The binder covered a patch of the bacterial transcriptional regulator MraZ that had two parts. One was a largely hydrophobic face formed by helices in the middle of the chain, bordered by strands and charged loops. The other was the C-terminal stretch, where glycines lay among bulky nonpolar side chains.

Target sequence: MFQGVTHLTLDDKGRFAMPSRFRDEILASCDGLLTLTVDPDQCMLIYPRPVWEPIREHLMSATNMDPYVRRLQRTVGGYAEDCDMSRQGRISIPPSIRKQVGLDREVTMVGQGKKFEMWDTNLWDKKCDEWAKEDAFSGTGGEALAAFSL

The starting binder, a minibinder of 91 residues: SGEALLRVMKESKRPVLRIMYEIISSLDPENSRRLARELDRIAISSKNLEEFLFRAYGVFLKWHIRGIISEEDFRRFKEEFEKAIEELRRR

Predicted starting complex, target first:
């Protein structure tokens, strides 16, 4: 169970050290085997490989090709790369993913239960501000759903 | 509001809508509210149940990708989704 927000620094080659508190669990549960990809919200996703495999199957097996699902296939599926954590806890981020999500030097890693997200820290701070403003939402979707779901 | 949307799903005769409610209600309050908000927006912009369900599938898959909806819950939803689409298309 991965939890918490951690600030990290990438080196000149896009590598980082997995915090030691997560390292043992990653080695024990998946032998350091990870898959990295991108999320539509411009962050990197870090999965233990056994966690990624069912997601990949759902992406690849989708035959109801809603445009949004096709976008997920092209991005989340298309950028996915197997990237193993070293014994020292080091992970190298593929340049394609780093460029796509805008990871530079200062990054924020967020534990999300069975996986992590990694954000450029400046972008993370902006997103947190945007999410706080979204709390004032109200809508009428219940009426629409009731009308066409009879 | 998201509460009205959730009530419609909870009380629906359609299993696919009830399973969506169960999954949303099982999340922590912040994620439950955010997911309900996304579904509220797609309900407003959808012309019928079939269009709503296709868009909802993409939303649920995204939240599964993000690790918020479990693999078990996503499979439960996917099964009911497929049944619902098949049923709607027979008519």
């Amino acid at each position: 169970m991965f939890q918490g927000v951690t600030h990290l620094t990438l080196d000149d080659k896009g590598r980082f050290a997995m915090p030691s508190r997560f390292r043992d669990e990653i080695l024990a549960s998946c032998d350091g085997l990870l898959t990295l990809t991108v999320d539509p919200d411009q962050c990197m996703l870090i999965y233990p490989r056994p966690v990624w495999e069912p997601i990949r199957e759902h992406l690849m097996s989708a035959t109801n090709m809603d445009p949004y699902v096709r976008r997920l296939q092209r991005t989340v599926g298309g950028y996915a790369e197997d990237c193993d954590m070293s014994r020292q806890g080091r992970i190298s981020i593929p340049p394609s993913i780093r460029k796509q999500v805008g990871l530079d030097r200062e990054v924020t890693m967020v534990g999300q239960g069975k996986k992590f997200e990694m954000w450029d820290t400046n972008l993370w701070d902006k997103k947190c501000d945007e999410w706080a403003k979204e709390d004032a939402f109200s809508g009428t979707g219940g009426e629409a759903l009731a009308a066409f779901s009879l | 509001s998201g509460e009205a949307l959730l009530r419609v799903m909870k009380e629906s005769k359609r299993p696919v809508l009830r399973i969506m409610y169960e999954i949303i209600s099982s999340l922590d309050p912040e994620n439950s509210r955010r997911l309900a908000r996304e579904l509220d927006r797609i309900a407003i912009s959808s012309k019928n149940l079939e269009e709503f369900l296709f868009r909802a599938y993409g939303v649920f898959l995204k939240w599964h990708i993000r690790g918020i909806i479990s693999e078990e819950d996503f499979r439960r939803f996917k099964e009911e989704f497929e049944k619902a689409i098949e049923e709607l298309r027979r008519r």

All structures and statements about binding here came from computation, and none was checked by experiment. Each round mutated the running best and was judged against it.

Round 1 tried G58I in the binder's fourth helix, and predicted binding was weaker. The glycine had only grazed target Y68, V69 and L72, and with isoleucine the complex could not be modelled with confidence. The helix probably lay too close to the target here to admit a branched side chain. The starting design remained the running best.

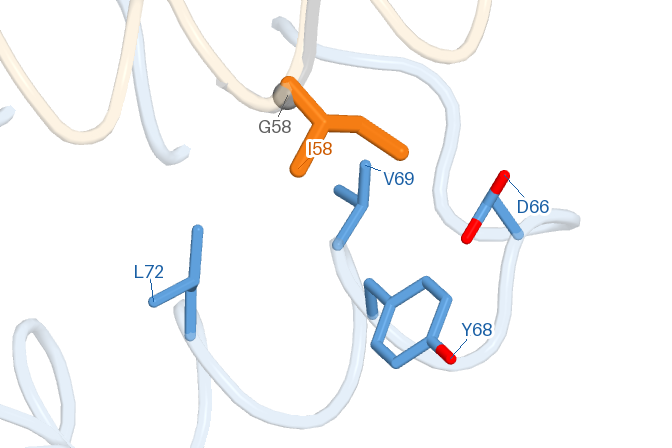
Binder mutation G58I, with the old residue in gray, the new one in orange and target D66, Y68, V69 and L72 in blue. Here and below, any dashes link polar atoms that lie close in one sampled model; the description keeps to bonds found in a majority of the models.

In round 2, R14Y, in the loop after the binder's first helix, left predicted binding about the same. Arginine had hydrogen-bonded to the backbone of target S149 and L150. Tyrosine rested against S149 instead, while binder K13 picked up a hydrogen bond to the L150 backbone, perhaps making up the loss. The mutation was not kept.

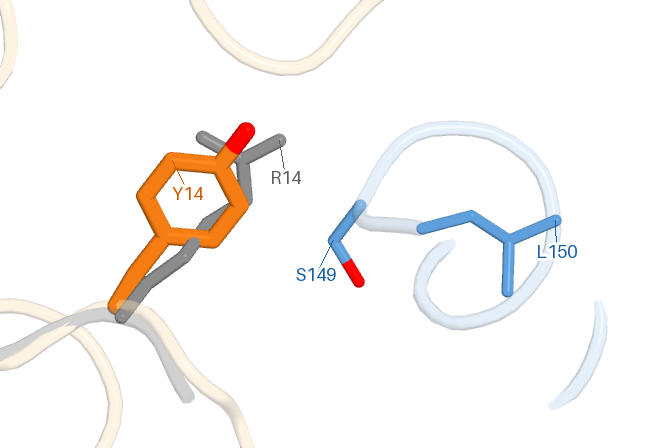
R14Y beside target S149 and L150.

Round 3 introduced H64Y in the fourth helix, which strengthened predicted binding. Histidine had touched target I55, and tyrosine lay against both I55 and H58. Binder Y57 and L61 also reached target A62 and L59, respectively, although binder K78 lost its hydrogen bond to H58. The larger aromatic ring plausibly covered this target helix more fully. This design became the running best.

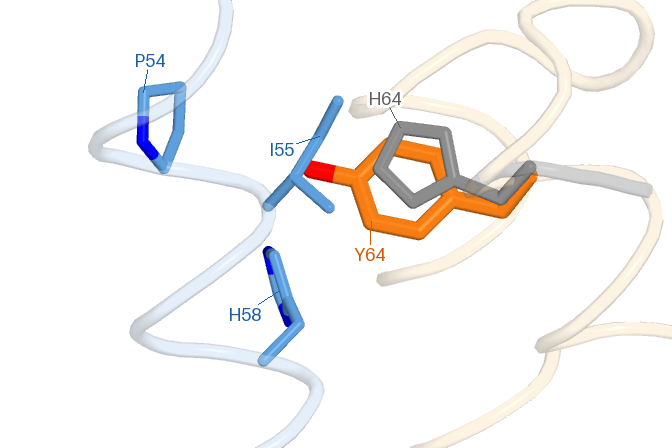
H64Y with target P54, I55 and H58.

Round 4 combined F52Y and L61E, both in the fourth helix, and predicted binding weakened. Binder F52 had sat against target L145 and F148, and binder L61 against L59 and L72, but the double mutant had no reliable modelled placement. Both changes put polar groups into greasy surroundings. Burying a charged glutamate seemed the greater cost, though neither mutation was tested alone. Both were dropped.

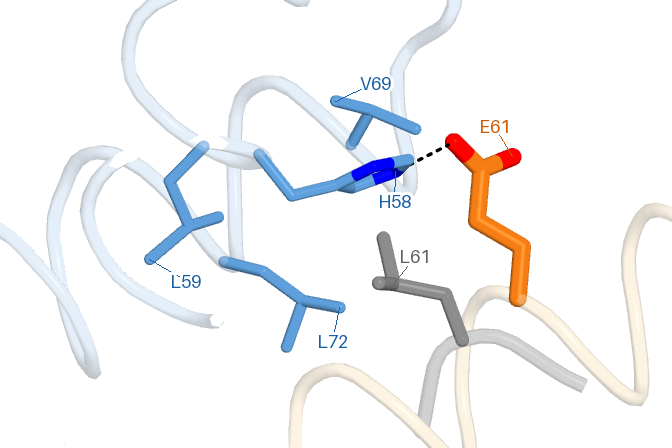
L61E among target H58, L59, V69 and L72.

With G67L in round 5, in the loop after the fourth helix, predicted binding became much stronger. Glycine had scarcely reached target K115, whereas leucine nestled against Y47, I55, K114 and K115. Lysines have long hydrocarbon stems, so these residues could together offer a nonpolar recess, which leucine apparently filled. L67 joined Y64 in the running best.

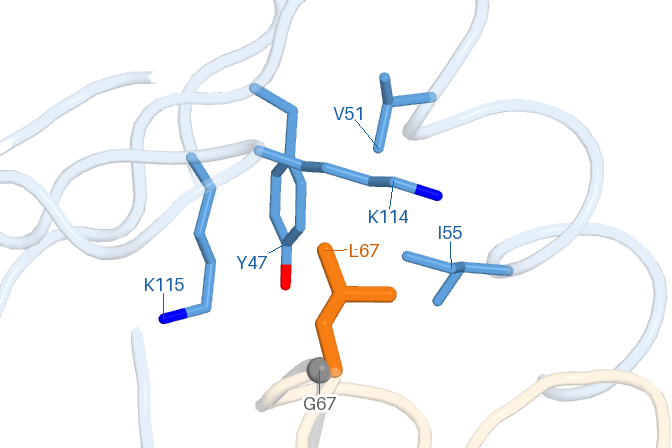
G67L with target Y47, V51, I55, K114 and K115.

Round 6 tested R37S in the third helix, with no real change in predicted binding. Serine gave up arginine's salt bridge to target E134 but still touched F137, and binder R14 gained contact with S149. Exposed salt bridges often add little because water competes for both charges, which may have applied here. R37 stayed.

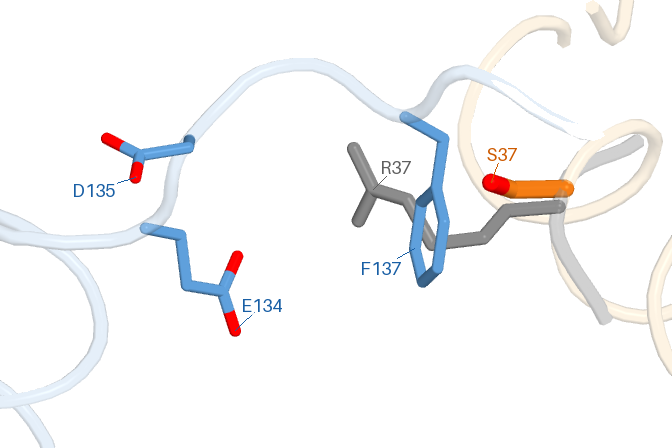
R37S near target E134, D135 and F137.

Round 7 made the swap I65L in the fourth helix, and predicted binding was weaker. Both residues hydrogen-bonded through their backbone to target Y47 and touched I55 and V76, and leucine also reached L59. The contacts did not explain the loss, though isoleucine's branching may simply have fitted better. I65 was retained.

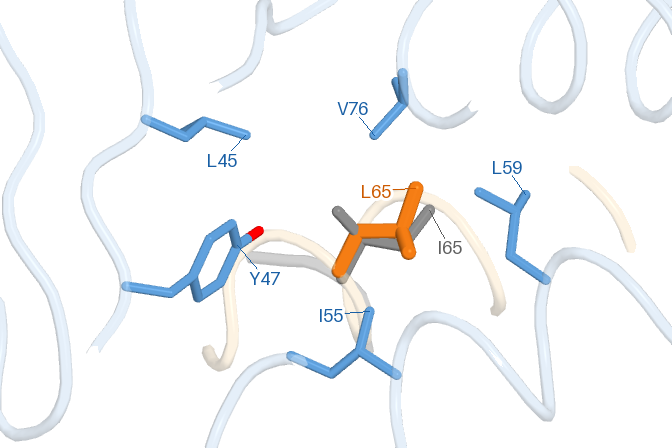
I65L amid target L45, Y47, I55, L59 and V76.

E3D, in the first helix, came in round 8 and made little difference to predicted binding. Glutamate had no lasting contact with the target, and aspartate merely brushed F137. Binder R14 again settled against S149. Exchanging one acid for another at the margin presumably altered little, and the running best stood.

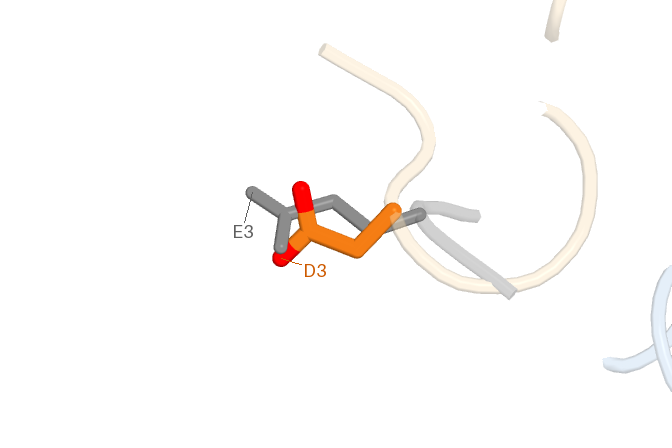
E3D, with no target residue near enough to be drawn.

Round 9 paired K62L in the fourth helix with the loop reversion L67G, giving weaker predicted binding. Binder K62 had touched target P40 and Y68 and hydrogen-bonded to Y68, while leucine contacted P40 and L72. Glycine at 67 abandoned Y47, I55 and K114 and only skimmed K115. Given round 5, emptying that recess was the likely cause, and the pair was discarded.

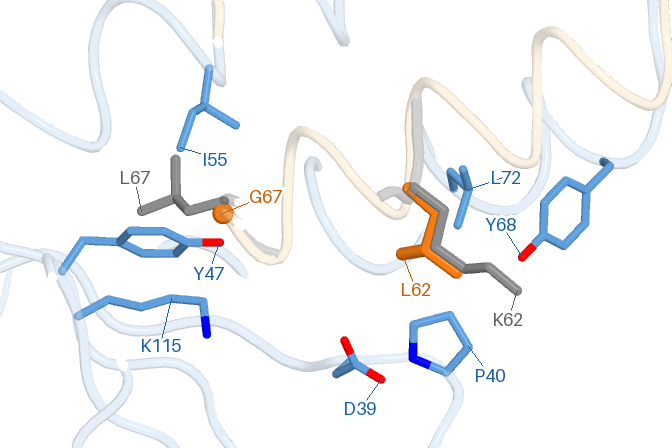
K62L and L67G with target D39, P40, Y47, I55, Y68, L72 and K115.

In round 10, F54N and K62L, both in the fourth helix, together made predicted binding stronger. Phenylalanine had been in only faint contact with target D66, and N54 formed a hydrogen bond to target N64 through its own backbone. L62 again traded Y68 for L72 while keeping P40. A polar residue by a polar loop and a leucine by nonpolar neighbors both made chemical sense, but the credit could not be divided. Both entered the running best.

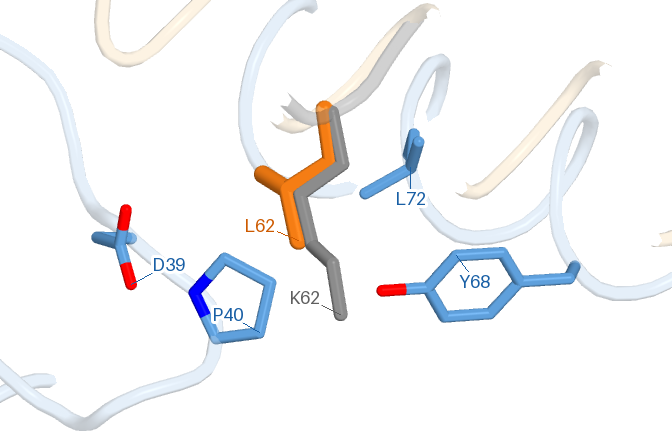
K62L with target D39, P40, Y68 and L72.

Round 11 brought D40S to the third helix, and predicted binding held steady. Serine lost contact with target G139 but preserved the contact with F137 and the hydrogen bond to the G141 backbone. A small polar group seemed sufficient, with or without charge. D40 remained.

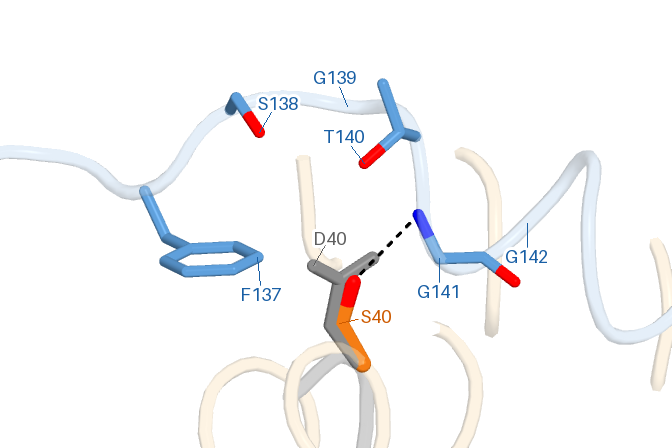
D40S beside the target stretch from F137 to G142.

I44V, in the same helix, left predicted binding essentially level in round 12. The shorter valine still touched target T140 but no longer G141, suggesting that the extra reach mattered little. It was not adopted.

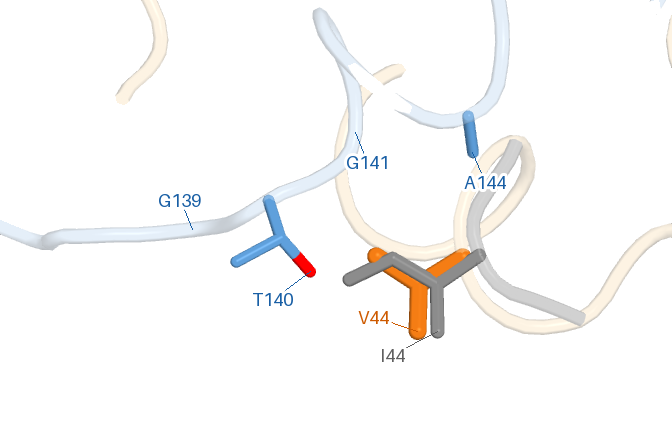
I44V with target G139, T140, G141 and A144.

Round 13 joined K47M, in the loop before the fourth helix, to Y64Q within that helix, and predicted binding fell. Lysine and methionine alike only grazed target F148. Glutamine hardly met I55 and H58, where tyrosine had lain snugly. Binder L61 gained H58, but binder Y57 lost target N64, and binder R66 lost its backbone hydrogen bond to K115. Removing the ring was the likelier cause, in line with round 3, although it was not isolated. Neither mutation was kept.

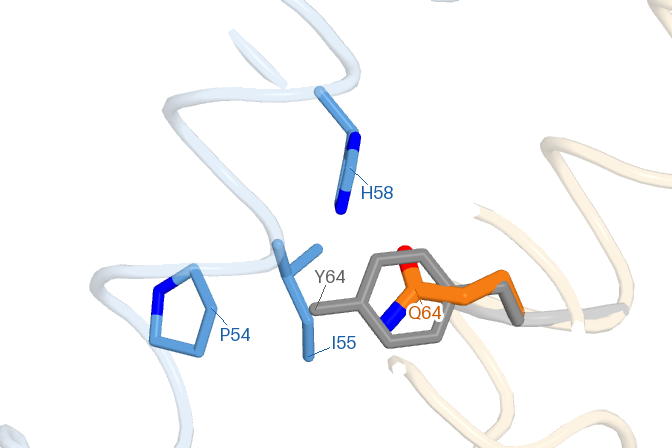
Y64Q with target P54, I55 and H58.

For round 14, the loop mutation R14Y and the third-helix mutation A43V left predicted binding roughly unchanged. Tyrosine again touched target S149 without arginine's hydrogen bonds. Valine extended alanine's contact with G141 to A144, L145 and F148, and binder R37 bonded to the D135 backbone, but binder L49 and F52 lost F148. Gains and losses may have cancelled, and the running best stayed.

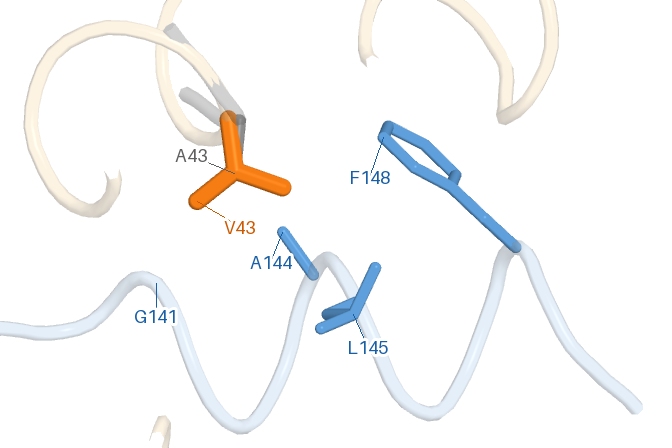
A43V with target G141, A144, L145 and F148.

Round 15 applied R14Y alone, and predicted binding was again much the same. Contact with target S149 persisted while the hydrogen bonds to the S149 and L150 backbone disappeared, so those bonds appeared dispensable. R14 was left in place.

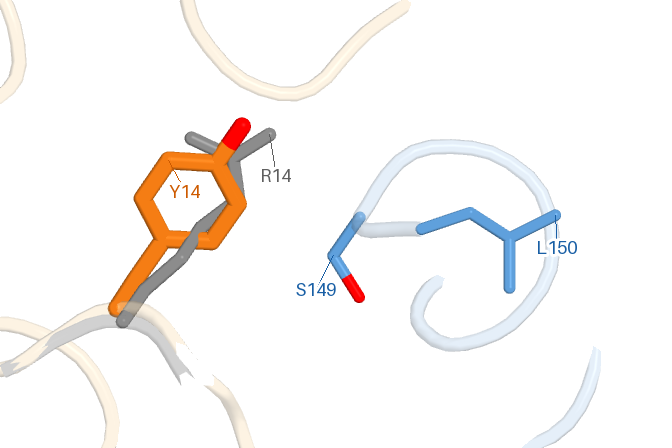
R14Y next to target S149 and L150.

Round 16 reversed a loop charge with K47E, to no appreciable effect on predicted binding. Either side chain only brushed target F148, so the position probably faced mostly solvent. The mutation was set aside.

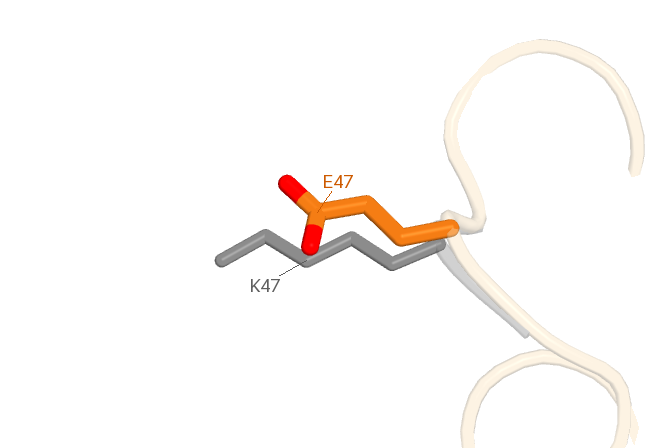
K47E, with no target residue close enough to appear.

In round 17, A43V alone produced no clear shift in predicted binding. Valine again added target A144, L145 and F148, and binder R37 bonded to the D135 backbone. Meanwhile binder S46 and F52 lost F148, and binder L49 lost S149. Valine seemed to displace its neighbors' contacts as it made its own, and it was not kept.

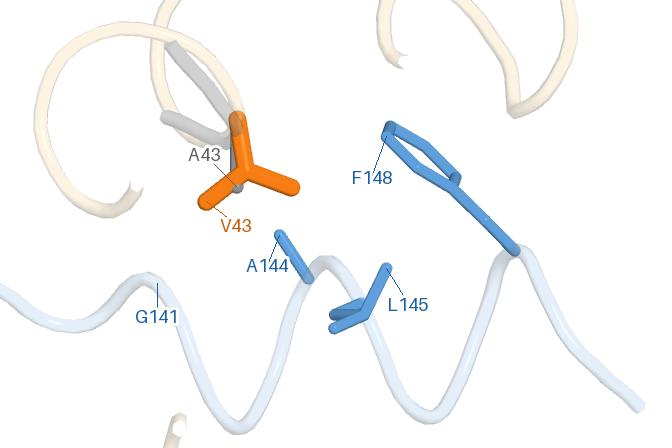
A43V against target G141, A144, L145 and F148.

The best design overall was that of round 10, carrying F54N, K62L, H64Y and G67L. Its modelled interface was confident, and its predicted binding was much stronger than that of the starting design.

Its sequence: SGEALLRVMKESKRPVLRIMYEIISSLDPENSRRLARELDRIAISSKNLEEFLNRAYGVFLLWYIRLIISEEDFRRFKEEFEKAIEELRRR

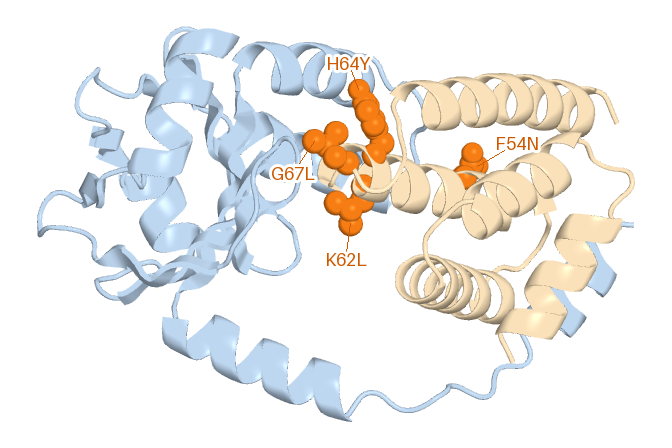
The whole final complex, with the target in pale blue, the binder in pale orange and side chains differing from the start as orange spheres.

The predictions favored well-fitted hydrophobic side chains along the binder's fourth helix and the loop after it. The clearest preferences were leucine at 67, against target Y47, I55, K114 and K115, tyrosine at 64, over I55 and H58, and isoleucine rather than leucine at 65. N54 and L62 were favored as a pair. Binder L61 met target L59 and L72, while R66, which was never varied, formed salt bridges with D39 and D41.

At the target's C-terminal stretch, nonpolar binder residues L5, V8, M9, L17, L49 and F52 gathered around L145 and F148. The substitutions tried nearby, at binder positions 3, 14, 37, 40, 43, 44 and 47, brought no predicted gain. The predictions argued against bulk at 58, against giving up the side chain at 67 or, probably, the ring at 64, and against making 52 and 61 more polar together.